Mutating a minibinder against an ArpU family phage regulator

The target is an ArpU family phage transcriptional regulator from Lachnospiraceae, possibly one domain of it: MRQIDPYKRICFMCEQADLVPKEVCSLSKTLFTLYQDSKIAAIPRHSPISKEKEDQQKRKLRREFLNIAKLPVDSFDAQKAFVWDALSCPWIDEKIMMVIDKMEMFPPDGPIYKKILISSYLSEYKSELQLFDECSLRKTAFYKKREAALTLFGITMWNYAEIREQEDRDNGLID

The starting design is a 65-residue minibinder: MSAAVEAAGPITPEDFEQLKIEFPEYAADIDQALADADGDPEKMTEEYRKIFAKLPSPLEIFAQN

The site centres on a target helix carrying K8, R9, C11, F12, M13 and E15, with a loop around F106 and P107 and a helical patch around I155 and T156 nearby. Binder A4, I11, Y48 and F52 gather around target F12, while binder D15, E22 and R49 form salt bridges with target K8, R9 and E15, respectively.

All structures and binding outcomes here are computed, and none has been checked by experiment. Each step mutates the parent, the best binder so far, and is compared with it.

Step 1. D15→G + E22→K is predicted to weaken binding greatly. In the parent, these helix 2 acids pair with target K8 and R9. Glycine removes one charge and favors a helix less, while lysine brings a positive charge toward the arginine. The variant cannot be placed reliably on the target, so either explanation is an inference. The parent stays.

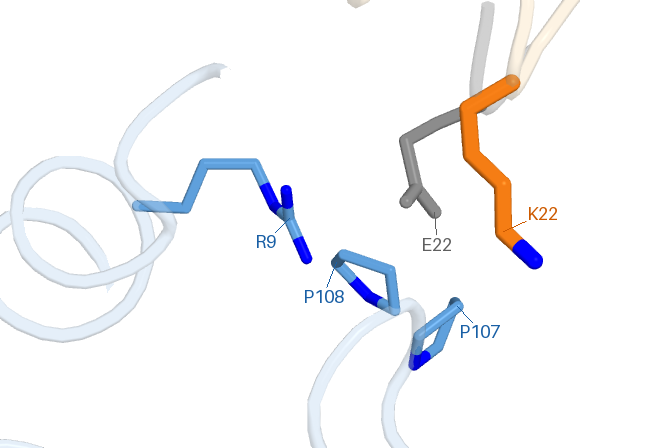
E22→K overlaid on the parent's pose near target R9, P107 and P108, with the old side chain gray, the new one orange and target residues blue. Only one of the repeated predictions is pictured each time, with dashes for its possible hydrogen bonds; the text counts only contacts that most of the models share.

Step 2. With E22→Y, predicted affinity increases. The salt bridge to target R9 goes, but tyrosine lies against R9 and P107 and also reaches I4 and P108. A broad ring probably suits the prolines and the arginine's flank better than a carboxylate does. Y22 is carried forward.

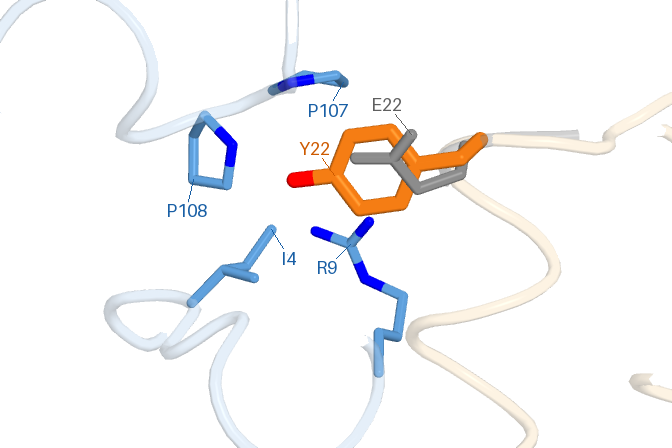
E22→Y beside target I4, R9, P107 and P108.

Step 3. A4→P + Y22→E sharply decreases predicted affinity, and no dependable pose emerges. Glutamate undoes the previous gain, but the size of the drop suggests that proline adds a cost. Binder A4 touches target C11, F12 and E15 and hydrogen-bonds to E15 through its backbone, and proline has no amide hydrogen to donate. Both mutations are dropped.

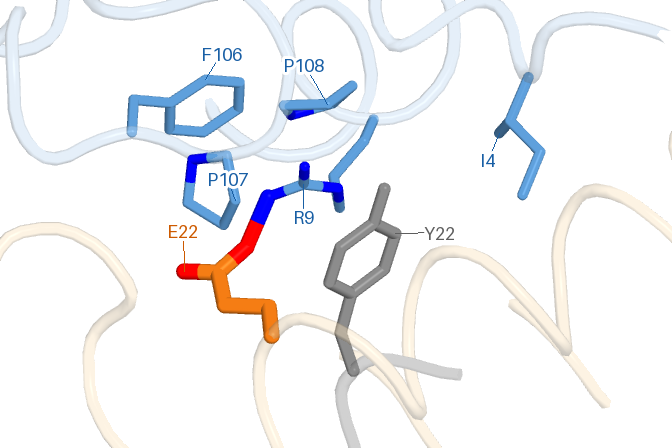
Y22→E with target I4, R9, F106, P107 and P108.

Step 4. For I11→E + F62→W, the prediction is much weaker binding, so the parent stands. Binder I11 normally rests on target F12, and binder F62 on target K102. A charge beside the F12 ring could be costly, as could a larger ring at position 62, but the variant's placement is too uncertain to say.

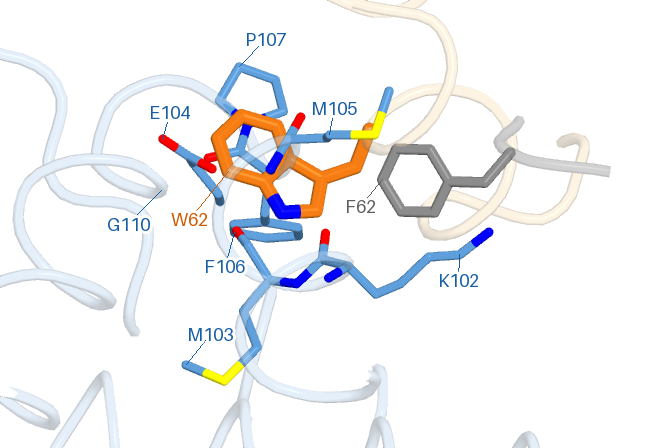
F62→W overlaid on the parent's pose, near target K102 through P107 and G110.

Step 5. S2→R is predicted to weaken binding and is discarded. Serine, in the binder's opening loop, hydrogen-bonds to target E15, whereas arginine only grazes it. Although the charges are complementary, the short hydroxyl side chain seems better placed to meet this carboxylate.

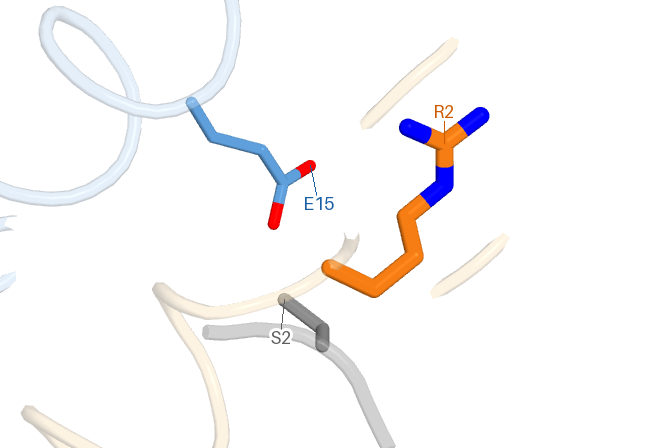
S2→R beside target E15.

Step 6. Predicted affinity decreases with S2→N + A7→W. Tryptophan in helix 1 extends the alanine's contact with target P21 to V20 and K22, but asparagine loses the hydrogen bond to target E15. That loss may outweigh the added packing, or the bulky ring may itself fit poorly. Neither is kept.

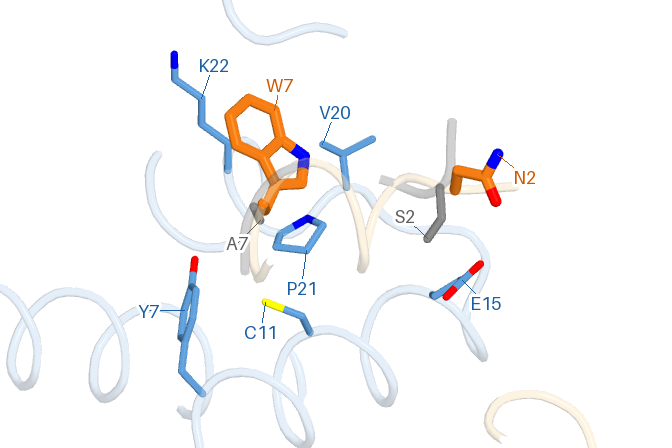
A7→W and S2→N with target Y7, C11, E15, V20, P21 and K22.

Step 7. A3→L + L19→M decreases predicted affinity, leaving the parent in place. Binder L3 still meets target V20 and adds a backbone hydrogen bond to E15. In helix 2, methionine gives up the leucine's contact with target R9. This could account for the decline, though neither mutation is tested alone.

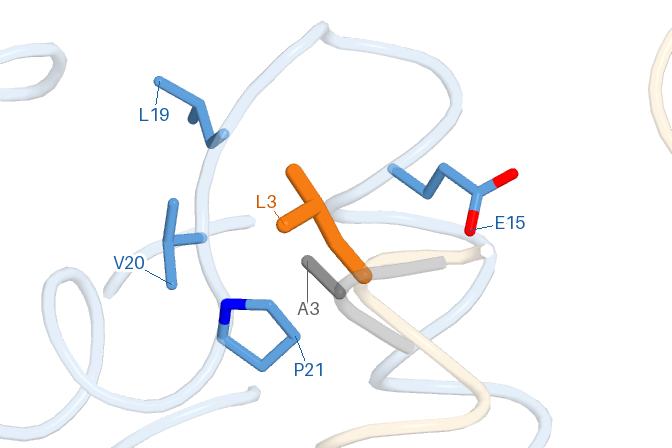
A3→L near target E15, L19, V20 and P21.

Step 8. L59→F + Q64→L is predicted to strengthen binding. Phenylalanine in helix 5 retains contact with target M13, T156 and N159 and adds I155. In the binder's tail, leucine settles against target K102 and Y160, where glutamine had no lasting partner. Both plausibly bury more nonpolar surface, and they enter the parent together.

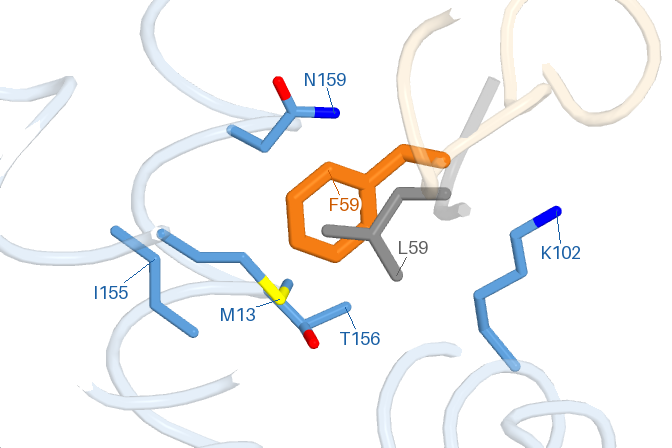
L59→F among target M13, K102, I155, T156 and N159.

Step 9. With S2→N + R49→M, modelled binding weakens. Asparagine keeps the hydrogen bond to target E15 this time, while methionine in helix 4 touches target F12 and E15 without the arginine's salt bridge. Binder A4 also loses its backbone bond to E15. Poorer pairing of that carboxylate is a likely cause, despite new contacts between binder Q18 and target R9. The pair is set aside.

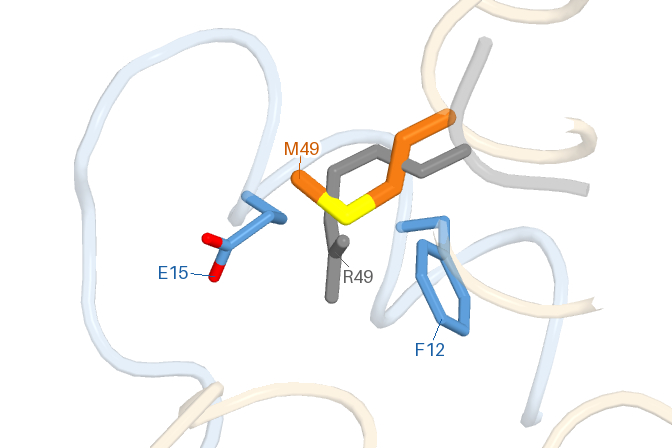
R49→M beside target F12 and E15.

Step 10. Q18→E leaves predicted affinity essentially unchanged. Glutamate in helix 2 stays against target I4 and gains a salt bridge to R9, but binder I21 and Y22 lose touch with target I4. The changes may cancel, or the new ion pair may barely repay the cost of shedding water. The parent keeps Q18.

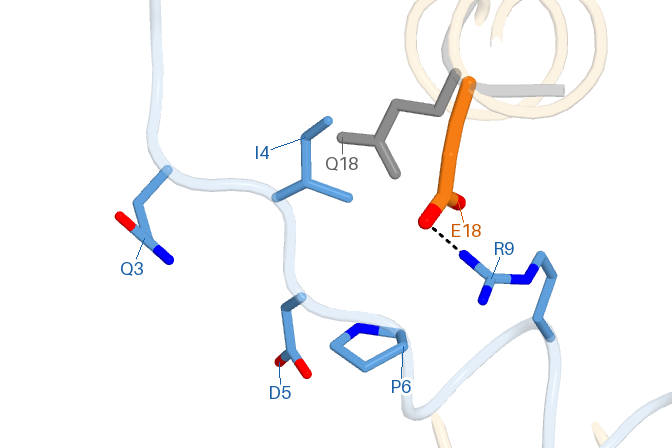
Q18→E with target Q3, I4, D5, P6 and R9.

Step 11. A4→M brings a large decrease in predicted affinity and is rejected. Methionine still touches target C11 and F12 but loses both the packing and the backbone hydrogen bond with E15. Alanine's small size probably lets helix 1 approach closely enough for its main chain to engage the target.

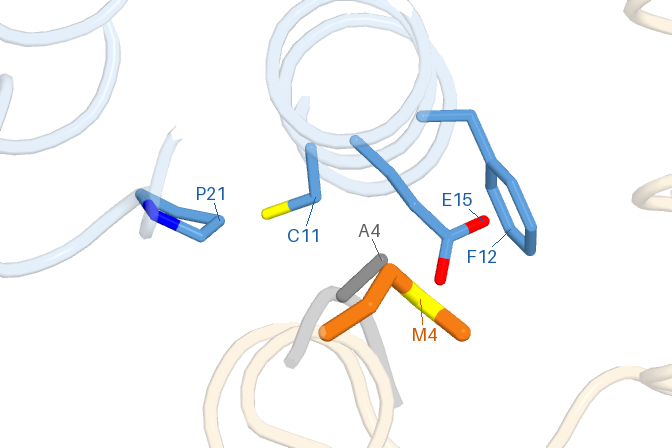
A4→M near target C11, F12, E15 and P21.

Step 12. F52→L + F59→M is predicted to weaken binding. Leucine in helix 4 holds on to target R9, F12 and Q16 but misses M13. Methionine leaves target M13, I155 and T156, touching only N159 and I163. The two rings appear to cover target M13 better than these replacements, though their shares cannot be separated. Both phenylalanines stay.

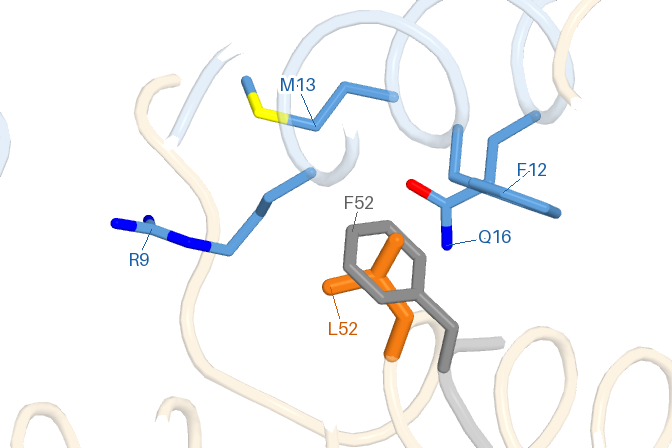
F52→L with target R9, F12, M13 and Q16.

Step 13. Predicted affinity increases with D36→N + A63→G, and both are carried forward. Position 36, in helix 3, has no stable target contact before or after. Glycine merely brushes target K102 and M105, so direct contacts explain little. Nearby, binder F62 gains target P107 and binder L64 gains target F106 and T156, while binder F59 releases T156. Glycine may let the tail settle differently, but an effect of N36 cannot be excluded.

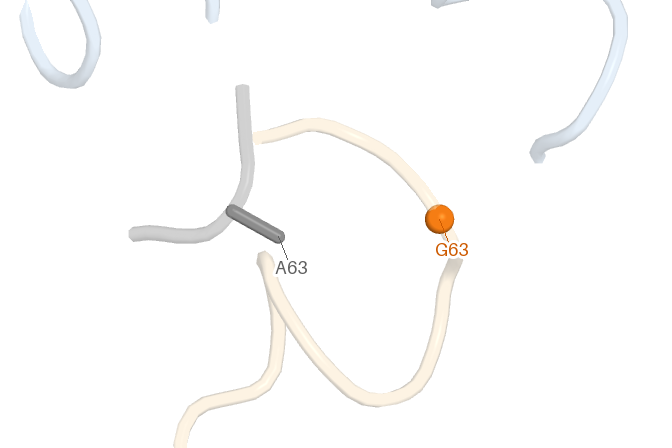
A63→G with the previous binder overlaid on the new pose and no target residue near enough to draw.

Step 14. A8→W + I21→V is predicted to weaken binding substantially. Valine preserves the contact with target I4, and tryptophan adds target F12 and P21 to the alanine's Y7, K8 and C11. However, binder S2 loses its hydrogen bond to target E15, and binder A3 and A4 part from target V20 and C11, respectively. The large ring may pry the start of helix 1 away. The parent is retained.

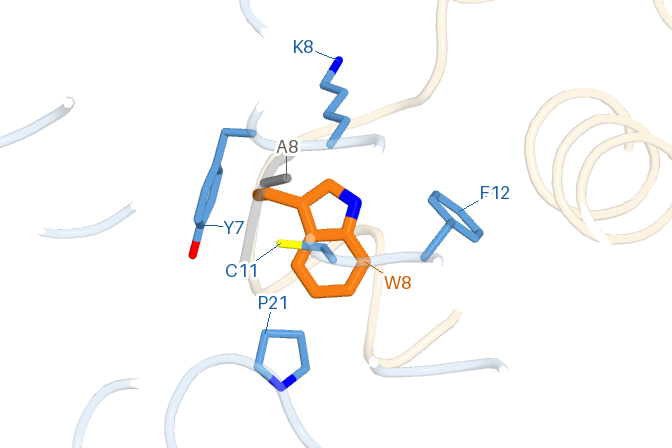
A8→W among target Y7, K8, C11, F12 and P21.

Step 15. With P10→K + F59→S, predicted affinity decreases steeply, and neither is adopted. Position 10 keeps its backbone bond to target K8. Serine trades the ring's contacts with target M13, I155 and N159 for I163 alone, and the binder's tail loses packing with target F106 and a backbone bond to K102. The contacts point to position 59, without ruling out a cost from replacing proline.

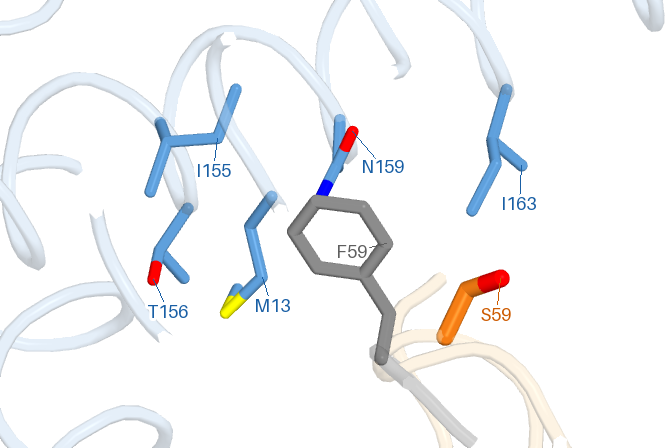
F59→S with target M13, I155, T156, N159 and I163.

Step 16. A4→D + E14→D weakens predicted binding. The shorter acid at position 14 maintains the salt bridge to target R2. Aspartate at position 4 loses the alanine's target contacts, and binder A3 and A7 come off the target's V20 to K22 stretch. Repulsion from target E15 may add to the size problem suggested by methionine. The variant is dropped.

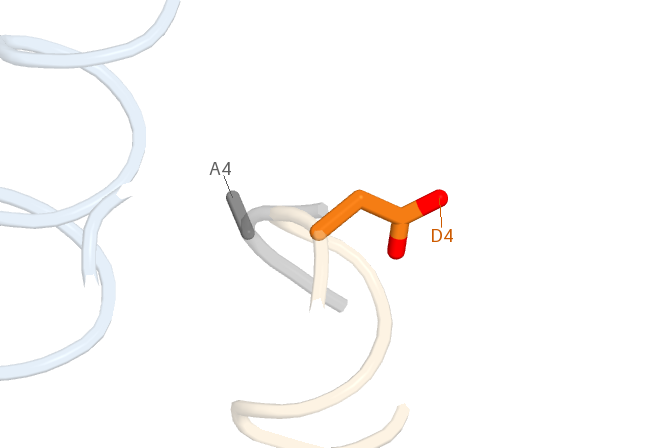
A4→D with the parent overlaid on the new pose and no target residue near enough to draw.

Step 17. For S2→N + P58→A, computed affinity decreases, so the parent remains. Alanine in helix 5 touches target M13 as proline did. Asparagine fails to hydrogen-bond to target E15, as in step 6, and binder L19 slips off target R9. The missing bond is a plausible cause, although proline's rigidity may also matter.

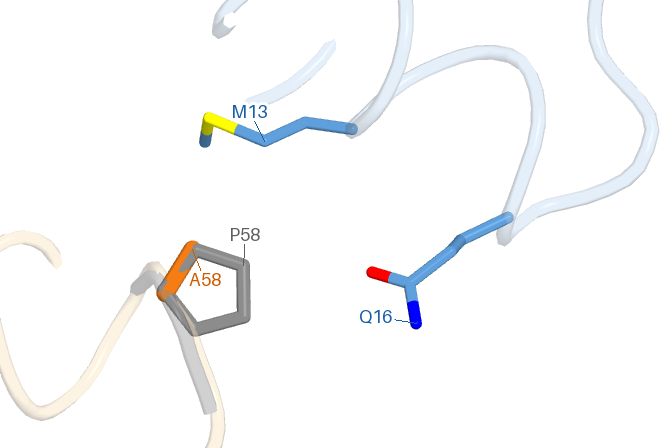
P58→A near target M13 and Q16.

Step 18. L64→I + N65→K is predicted to weaken binding. Isoleucine keeps target T156 but exchanges F106 for K102, and the last residue's backbone bond moves from target K102 to Y160. Elsewhere, binder E14 loses its salt bridge to target R2. The rearranged tail may shift the binder's overall seating, and neither mutation is kept.

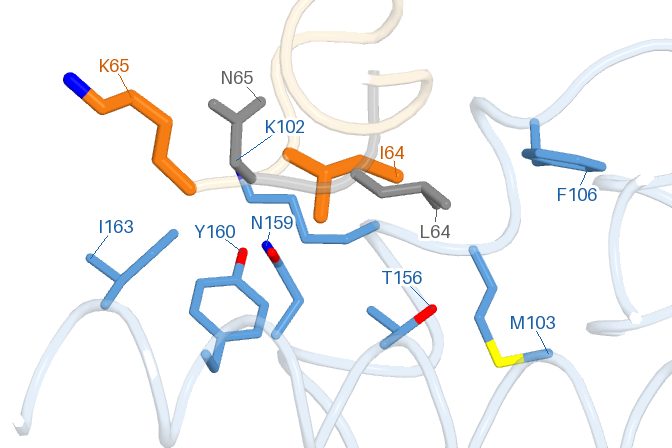
L64→I and N65→K with target K102, M103, F106, T156, N159, Y160 and I163.

Step 19. Y22→N decreases predicted affinity. Tyrosine lies against target R9 and P107, which asparagine scarcely reaches. Together with the glutamate comparison in step 2, this suggests that the spot rewards a broad ring more than a polar group alone. Y22 stays.

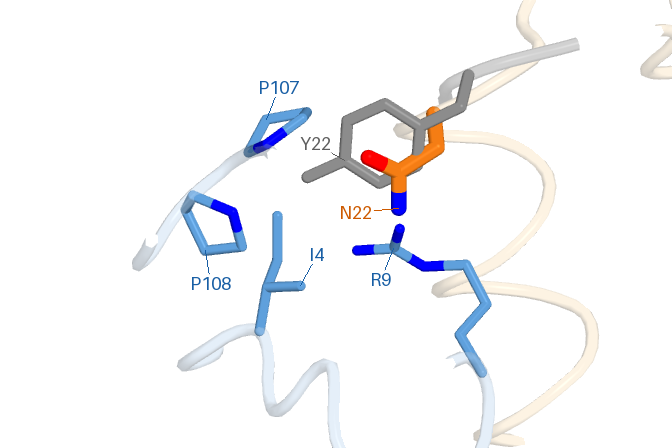
Y22→N beside target I4, R9, P107 and P108.

The best design is the one from step 13, carrying E22→Y + D36→N + L59→F + A63→G + Q64→L. Its interface is modelled with confidence, and it is predicted to bind much more strongly than the starting design.

Its sequence is: MSAAVEAAGPITPEDFEQLKIYFPEYAADIDQALANADGDPEKMTEEYRKIFAKLPSPFEIFGLN

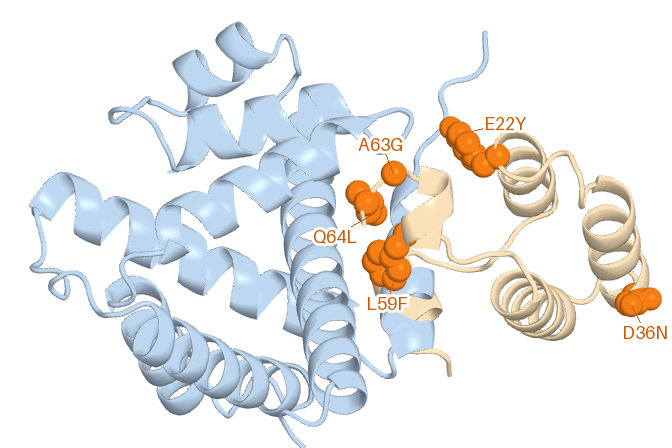
The whole final complex, with the target pale blue, the binder pale orange and the side chains that differ from the start as orange spheres.

The predictions favor a close fit against the target helix bearing C11, F12 and E15. That means alanine at binder position 4 and probably at position 8, although the latter was changed only in a pair. Target E15 is best served by the combination of binder S2, the A4 backbone and R49. Binder I11, Y48 and F52 provide nonpolar cover for target F12, while the acids at binder positions 14 and 15 pair with target R2 and K8.

Elsewhere, the predictions favor larger side chains. The clearest case is tyrosine at binder position 22, against target R9 and P107. Paired mutations also support phenylalanines at positions 52 and 59 around target M13, and a G63 and L64 tail that rests on target F106 and T156. Binder N36 has no evident role at the interface.

The models argue against bulk, proline or negative charge at position 4, and against shrinking the aromatic residues or giving up hydrogen bonds to target E15. An extra salt bridge or a larger ring brings no assured gain in predicted affinity, especially when neighboring binder residues lose their own contacts in exchange.